A lysine projecting from a helix of the target, a Dabb family protein from Paenibacillus, lay against the CDR3 loop of the starting nanobody, at a largely helical site rich in charged side chains. All structures, and every gain or loss in binding, came from computation and were not checked by experiment.

Target sequence: MVDERILHIVLFRLKHDIASEKTRKLIEDAKAILTTIPTVEKFEVLKQINSRTPYDFGLSMEFRNQAAYDEYLYHPEHTNFVKNRWENEVIDFLEVDLKTCIDLDFNLIKKESAY

Starting nanobody: QVQLQESGGGLVQAGGSLRLSCAASGITLSGNHVAWYRQTPGKQRERIAIILTSDQIMYVDSVKGRFTISRDDAKNTMYLQMNSLIPEDTAVYYCNLIDTSGNDVEHFWGRGTQVTVSS

Backbone model:
Amino acid sequence: MVDERILHIVLFRLKHDIASEKTRKLIEDAKAILTTIPTVEKFEVLKQINSRTPYDFGLSMEFRNQAAYDEYLYHPEHTNFVKNRWENEVIDFLEVDLKTCIDLDFNLIKKESAY
Amino acid sequence: QVQLQESGGGLVQAGGSLRLSCAASGITLSGNHVAWYRQTPGKQRERIAIILTSDQIMYVDSVKGRFTISRDDAKNTMYLQMNSLIPEDTAVYYCNLIDTSGNDVEHFWGRGTQVTVSS
């Protein structure tokens, strides 16, 4: 079986104070919206425990393959959330997309950047 | 025990209006997301309107301008006002409460109410 799974992680910090209701509501709204997208698997909200990075929170999720990831990326629920909430409330973020490195083949195939 | 109960469905002529209600017990609407879904035979259940905990409201394009979701937290009841109905709106309508305060997202569903729009 070929493992095509993609691990998608976004680390981020918000304009809102960490303990504020606005922070809670952004995260709860993200959970409600993003988990309705059928291709999203293993959705988790994460908090930072390392003081060496500026990102206070993370979201992680998995996709069965590239087609599932693309369906998420262009899904209206995702694009509307990005436009209406994320772009207004997130100061900065770091997005990583990872796959299992099979046979220690480190040759990378770069793809056009996506949000 | 959590229960959601829809009412207000029925048969209506195209161009008409209906107001659906959903009364909740065993859980409060305040602090949770509230939504309406609909399902036609042979298709997956579709979320058509939602009020998020931030009070942001979202609609699918097919109902924008015609349907209005609302809630009355004092009555623990959510509503869907449906205007300018067309035969394509014929479906079973479900109210949905979504609790995102814990580790997992938890959905509570009503039993559904049939809406039939005749031409």

Numbering is sequential along each chain and follows no antibody scheme. That lysine was target K31. Beside it, target E28, D29 and A32 met binder H33 of CDR1, while CDR2 reached target K25, D29, I33, N80 and R85. Each mutant was made from, and compared with, the incumbent: the best design up to that point.

G102A/V105N, in CDR3, was predicted to bind far worse than the starting design. Binder G102 had made a backbone hydrogen bond to target K31, and binder V105 had packed against the same lysine. The mutant had no reliable pose. A stiffer loop or the loss of a nonpolar contact could have been responsible.

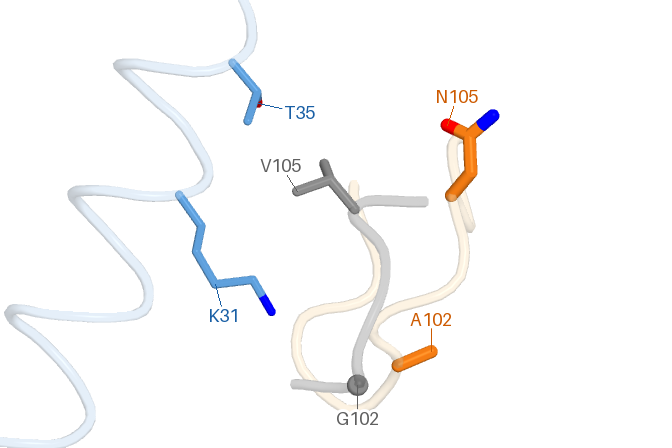
G102A/V105N laid onto the earlier pose near target K31 and T35, with old side chains gray, new ones orange and target residues blue. Each close-up shows one of several predicted models, with close polar atoms joined by dashes; the text counts only contacts that most of the models share.

N32Y/Q56A was predicted to be strongly deleterious. Binder N32 in CDR1 had no stable target contact, whereas Q56 in CDR2 had hydrogen-bonded to and packed against target R85. Alanine is too short for either role, but the mutant could not be placed with confidence, and the tyrosine may also have contributed.

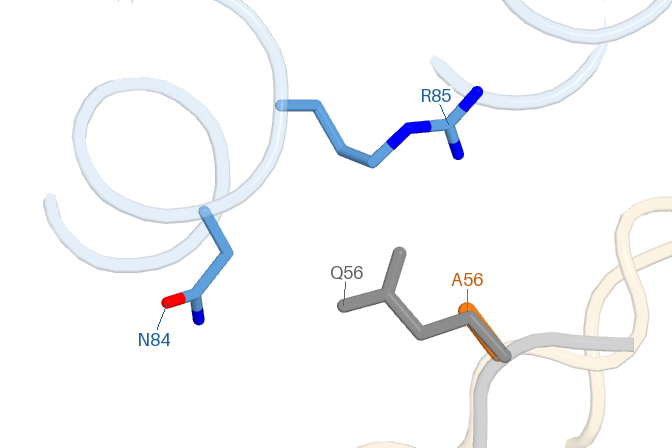
Q56A beside target N84 and R85.

Q56F was predicted to boost binding. The phenylalanine gave up the hydrogen bond to target R85 but packed against both R85 and N84, and binder I50 and M58 gained contacts with target I33. An aromatic ring can lie along an arginine side chain, and this broader packing apparently outweighed the lost polar bond. The mutant became the incumbent.

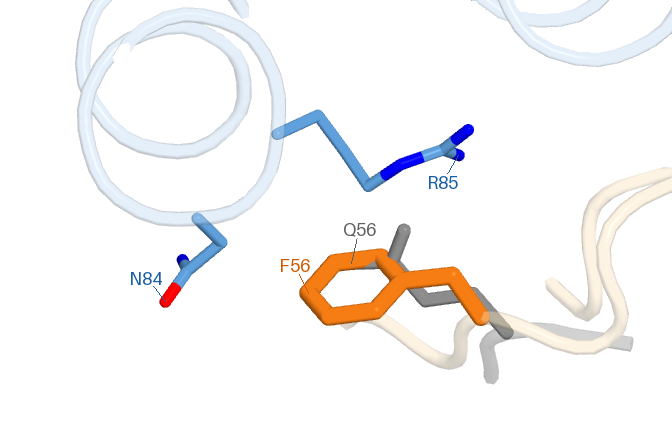
Q56F beside target N84 and R85.

With T100V, predicted binding was sharply reduced. Binder T100 in CDR3 had hydrogen-bonded to target E28, packed against E28, K31 and A32, and made a backbone hydrogen bond to K31. No dependable pose remained. Valine has nearly the shape of threonine but lacks its hydroxyl, suggesting that the bond to the glutamate was important.

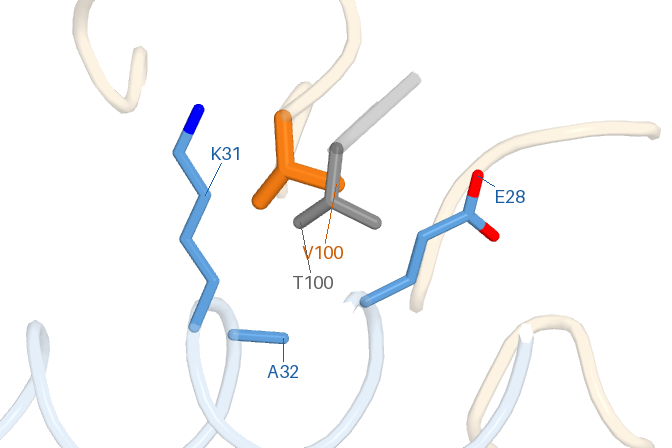
T100V with target E28, K31 and A32.

S101Y was predicted to diminish binding greatly. The CDR3 serine had only grazed target R24 and E28, yet the tyrosine mutant found no convincing pose. Such slight contacts did not explain the loss, although a large ring might have crowded the loop beside binder T100.

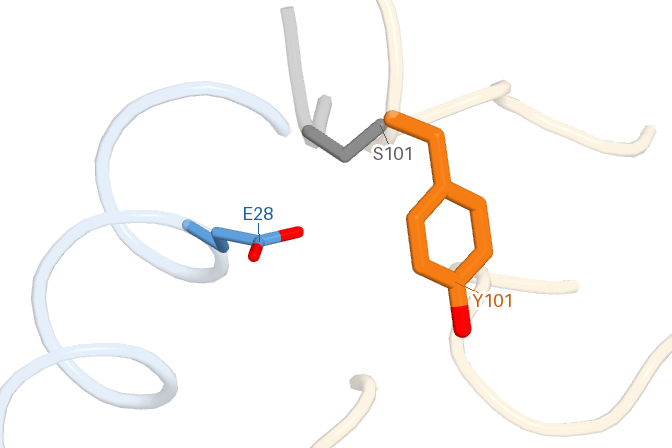
S101Y laid onto the earlier pose near target E28.

H107I, further along CDR3, was predicted to be highly deleterious. The histidine had no persistent contact with the target, and the mutant's placement was uncertain. The contacts offered no explanation, though an indirect effect on loop shape was possible.

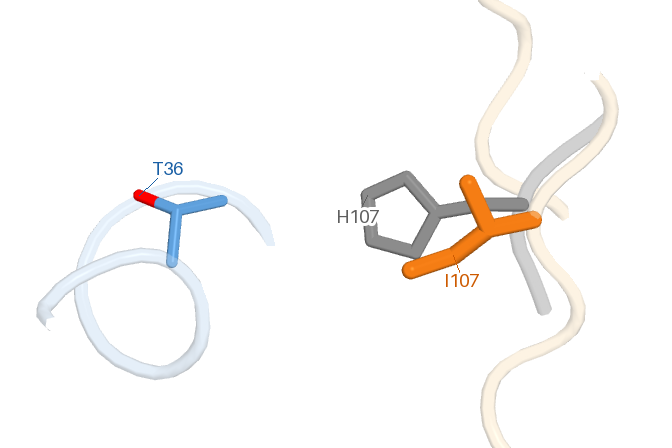
H107I laid onto the earlier pose near target T36.

L52R/S101K was predicted to bind much worse. Binder L52 in CDR2 had packed against target D29 and I33, while S101 had brushed R24 and E28. Although both new side chains were positive and the site offered acidic partners, no reliable pose emerged. Arginine may have been too long and polar for the space beside I33, but its effect was not separated from that of the lysine.

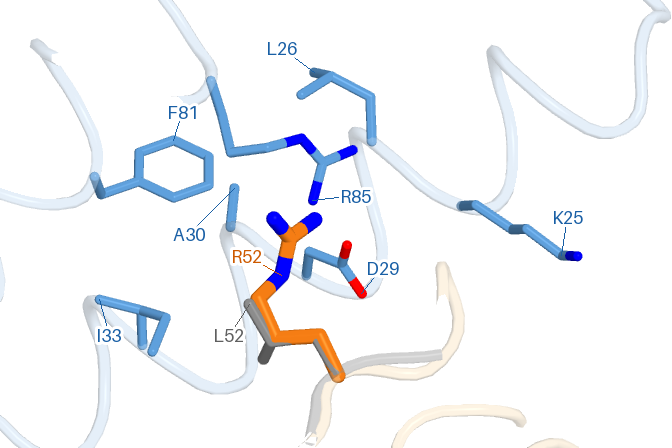
L52R laid onto the earlier pose among target K25, L26, D29, A30, I33, F81 and R85.

Predicted binding was also greatly reduced by N103A. This CDR3 asparagine had made only marginal contact with target K31, too little to account for the mutant's lack of a settled pose. Asparagine often stabilizes turns, so it may have supported the loop itself.

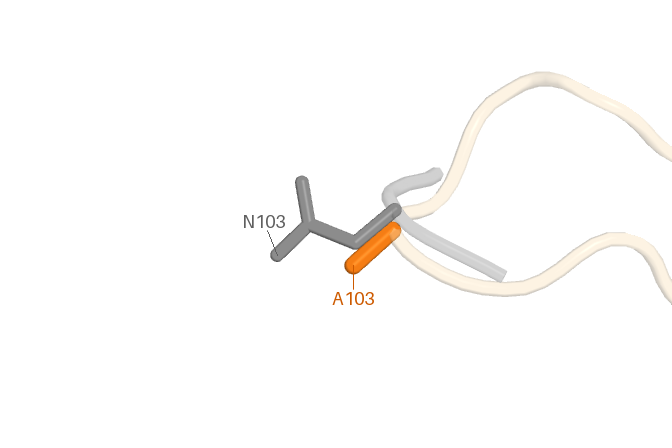
N103A laid onto the earlier pose, with no target residue close enough to be drawn.

Y59S, in CDR2, was predicted to diminish binding severely. Neither tyrosine nor serine made a lasting target contact, so the interface did not explain the result. The ring may have helped to brace the nanobody next to M58, which did contact the target.

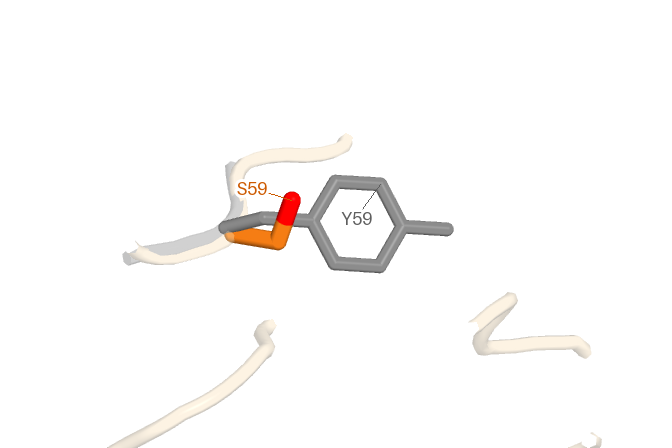
Y59S with the old binder laid onto the new pose and no target residue close enough to be drawn.

T53I/N103R was predicted to be beneficial. In CDR2, isoleucine lost the threonine's side-chain hydrogen bond to target D29, kept the backbone one, and packed against K25 and E28, while binder S54 ceased to pack against K25. In CDR3, arginine replaced a glancing contact with a backbone hydrogen bond to target K31 and a salt bridge to E44, on a strand. Both packing along long charged side chains and a new charge pair were plausible gains, and neither could be credited alone. Both changes joined Q56F in the new incumbent.

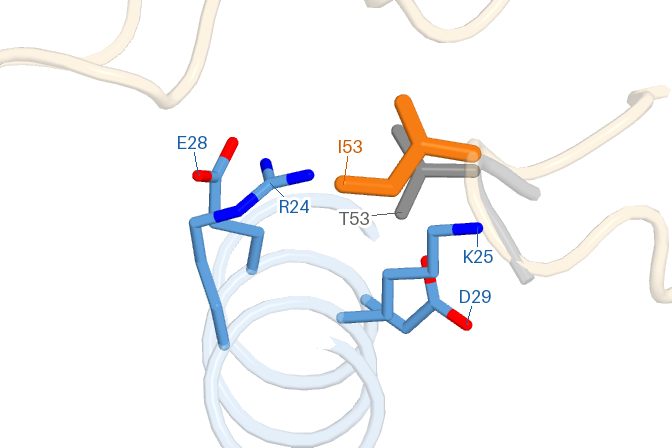
T53I with target R24, K25, E28 and D29.

G102M was predicted to bind far worse than that incumbent. The glycine's backbone hydrogen bond to target K31 disappeared, and methionine only skimmed the lysine. This isolated change suggested that the loop needed glycine's conformational freedom to present its backbone to the target, consistent with the earlier alanine-containing mutant.

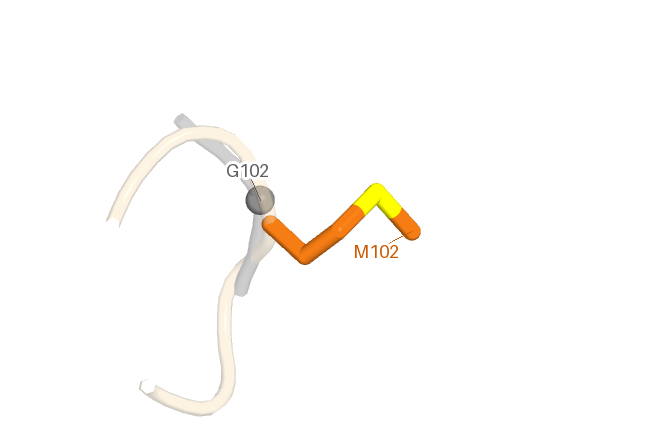
G102M with the old binder laid onto the new pose and no target residue close enough to be drawn.

For S54A/D104N, predicted binding was heavily reduced. Binder S54 in CDR2 had hydrogen-bonded to both target D29 and R85, whereas D104 in CDR3 had lightly touched K31. The mutant lacked a trustworthy pose. Removing the bridging hydroxyl was a likely cause, although losing a negative charge near the lysine could also have mattered.

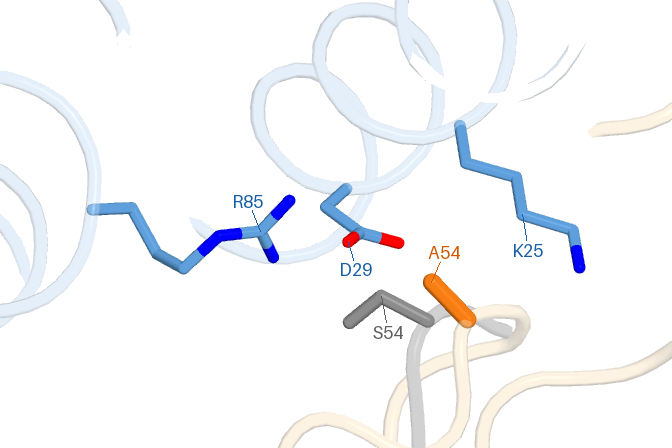
S54A with target K25, D29 and R85.

F56L/S101D was predicted to be very deleterious. Binder F56 had packed against target N84 and R85, and S101 had just reached E28. With no reliable pose, the cause remained open: leucine may have covered less of the arginine, or aspartate may have been repelled by the glutamate.

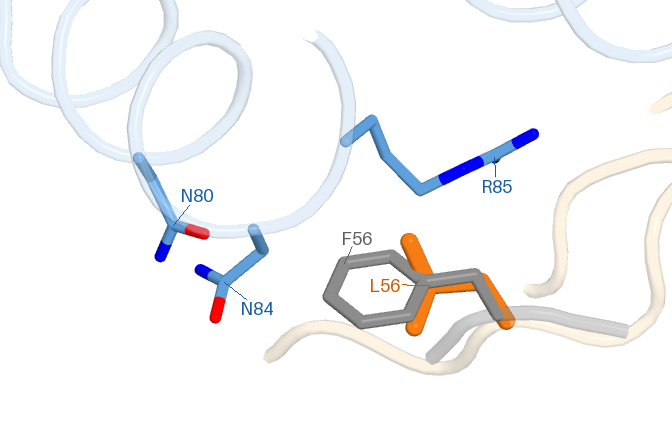
F56L laid onto the earlier pose near target N80, N84 and R85.

F56M was predicted to be roughly neutral. Methionine packed against target N84 and R85 as phenylalanine had, although binder M58 lost its contact with N80. An aromatic ring therefore seemed dispensable if a long, largely nonpolar side chain covered the same surface. The incumbent kept F56.

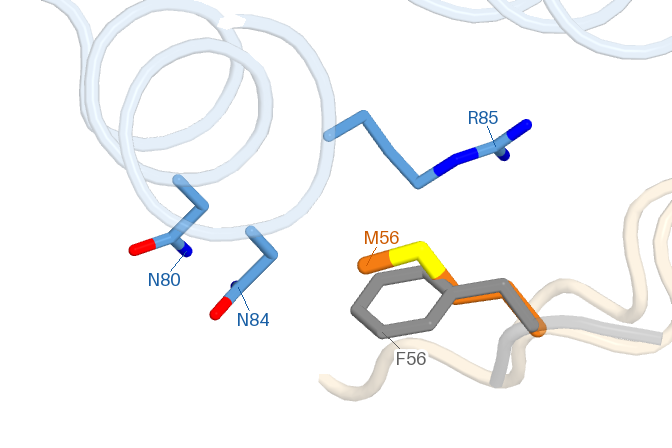
F56M with target N80, N84 and R85.

H33P/R103G was predicted to bind far worse. Binder H33 had hydrogen-bonded to the backbone of target E28 and packed against E28, D29 and A32, while R103 had engaged K31 and E44. The mutant had no well-defined pose. Proline cannot donate a hydrogen bond and glycine cannot form a salt bridge, so either change could have been costly.

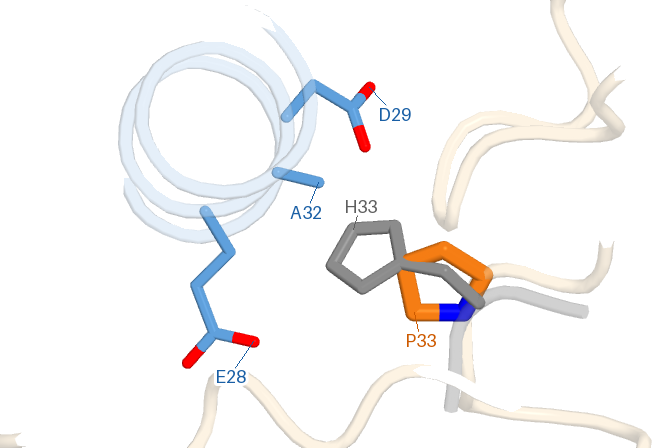
H33P with target E28, D29 and A32.

G102D was predicted to diminish binding markedly. Aspartate might in principle have paired with target K31, but where glycine had bonded to that residue through its backbone, the mutant could not be reliably positioned. As with methionine, adding a side chain appeared to suit this part of CDR3 poorly.

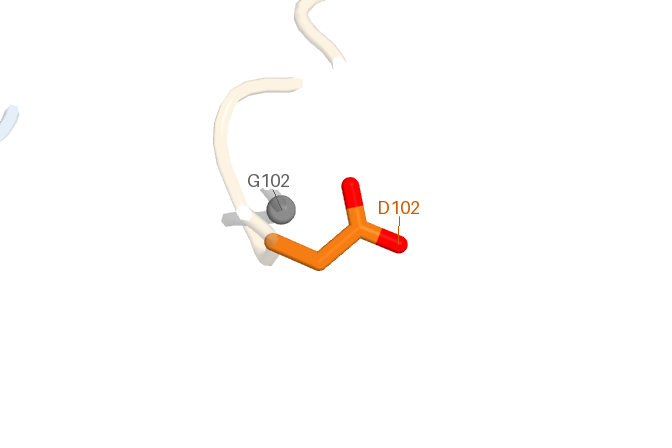
G102D laid onto the earlier pose, with no target residue close enough to be drawn.

With L52K/I53D, predicted binding was again much reduced. Binder L52 had packed against target D29 and I33, and I53 against K25 and E28, with a backbone hydrogen bond to D29. No credible pose was found. The pair exchanged nonpolar packing for charges and would have put an aspartate beside two acidic target residues, either of which could explain the loss.

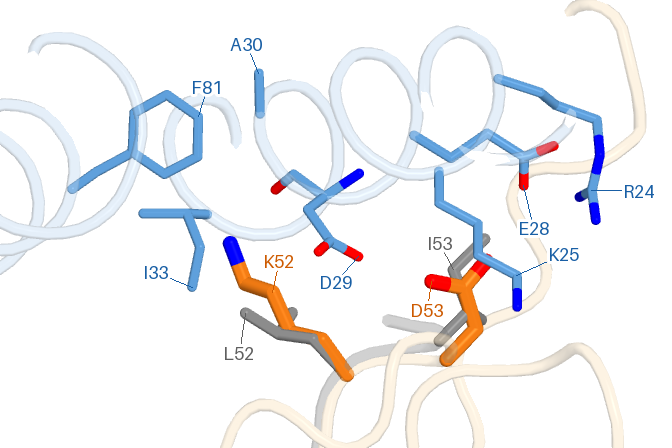
L52K/I53D laid onto the earlier pose among target R24, K25, E28, D29, A30, I33 and F81.

S101Y/G102Y was predicted to be strongly deleterious. Binder S101 had skirted target E28 and G102 had hydrogen-bonded to K31 through its backbone, but the mutant had no secure pose. Two bulky rings probably distorted the loop, in keeping with the earlier single changes at both positions.

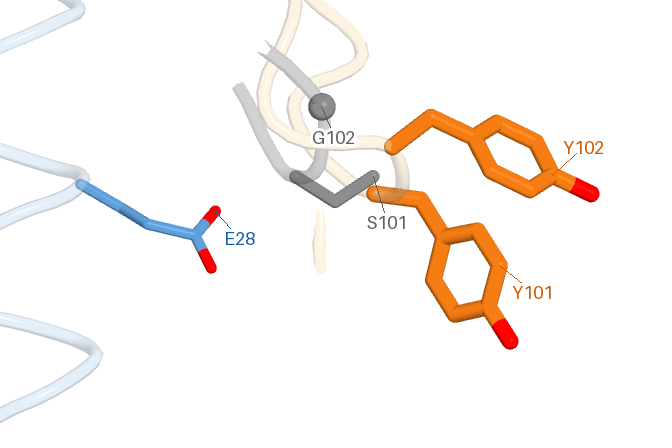
S101Y/G102Y laid onto the earlier pose near target E28.

The best design overall was T53I/Q56F/N103R. It was predicted to bind far better than the starting nanobody, and its interface was modelled with confidence.

Final nanobody: QVQLQESGGGLVQAGGSLRLSCAASGITLSGNHVAWYRQTPGKQRERIAIILISDFIMYVDSVKGRFTISRDDAKNTMYLQMNSLIPEDTAVYYCNLIDTSGRDVEHFWGRGTQVTVSS

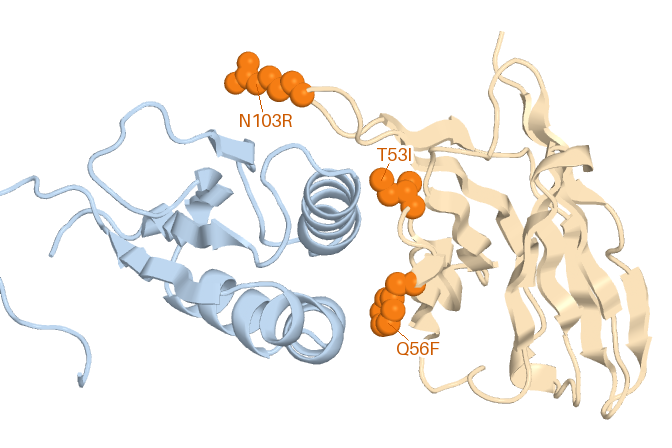
The whole final complex, with the target pale blue, the binder pale orange and side chains that differ from the start as orange spheres.

Taken together, the predictions favored a binder that gripped the target helix around E28, D29 and K31 with small polar groups and backbone hydrogen bonds. Single changes supported a hydroxyl at binder position 100 for target E28 and glycine at 102 for K31. Binder H33, S54 and V105 also carried contacts, though they were changed only in pairs, and the salt bridge from framework R47 to target E77 was never tested.

Around these polar contacts, the predictions favored nonpolar packing: phenylalanine or methionine at binder position 56 against target N84 and R85, and L52 and M58 against I33. Isoleucine at 53, along target K25 and E28, was favored together with arginine at 103, reaching E44. Changes to avoid were any tested replacement of binder G102, bulk at 101, alanine at 103 and, on evidence from paired changes only, charge at 52, 53 or 101. Binder Y59 and H107 were also best retained, despite making no steady contact with the target.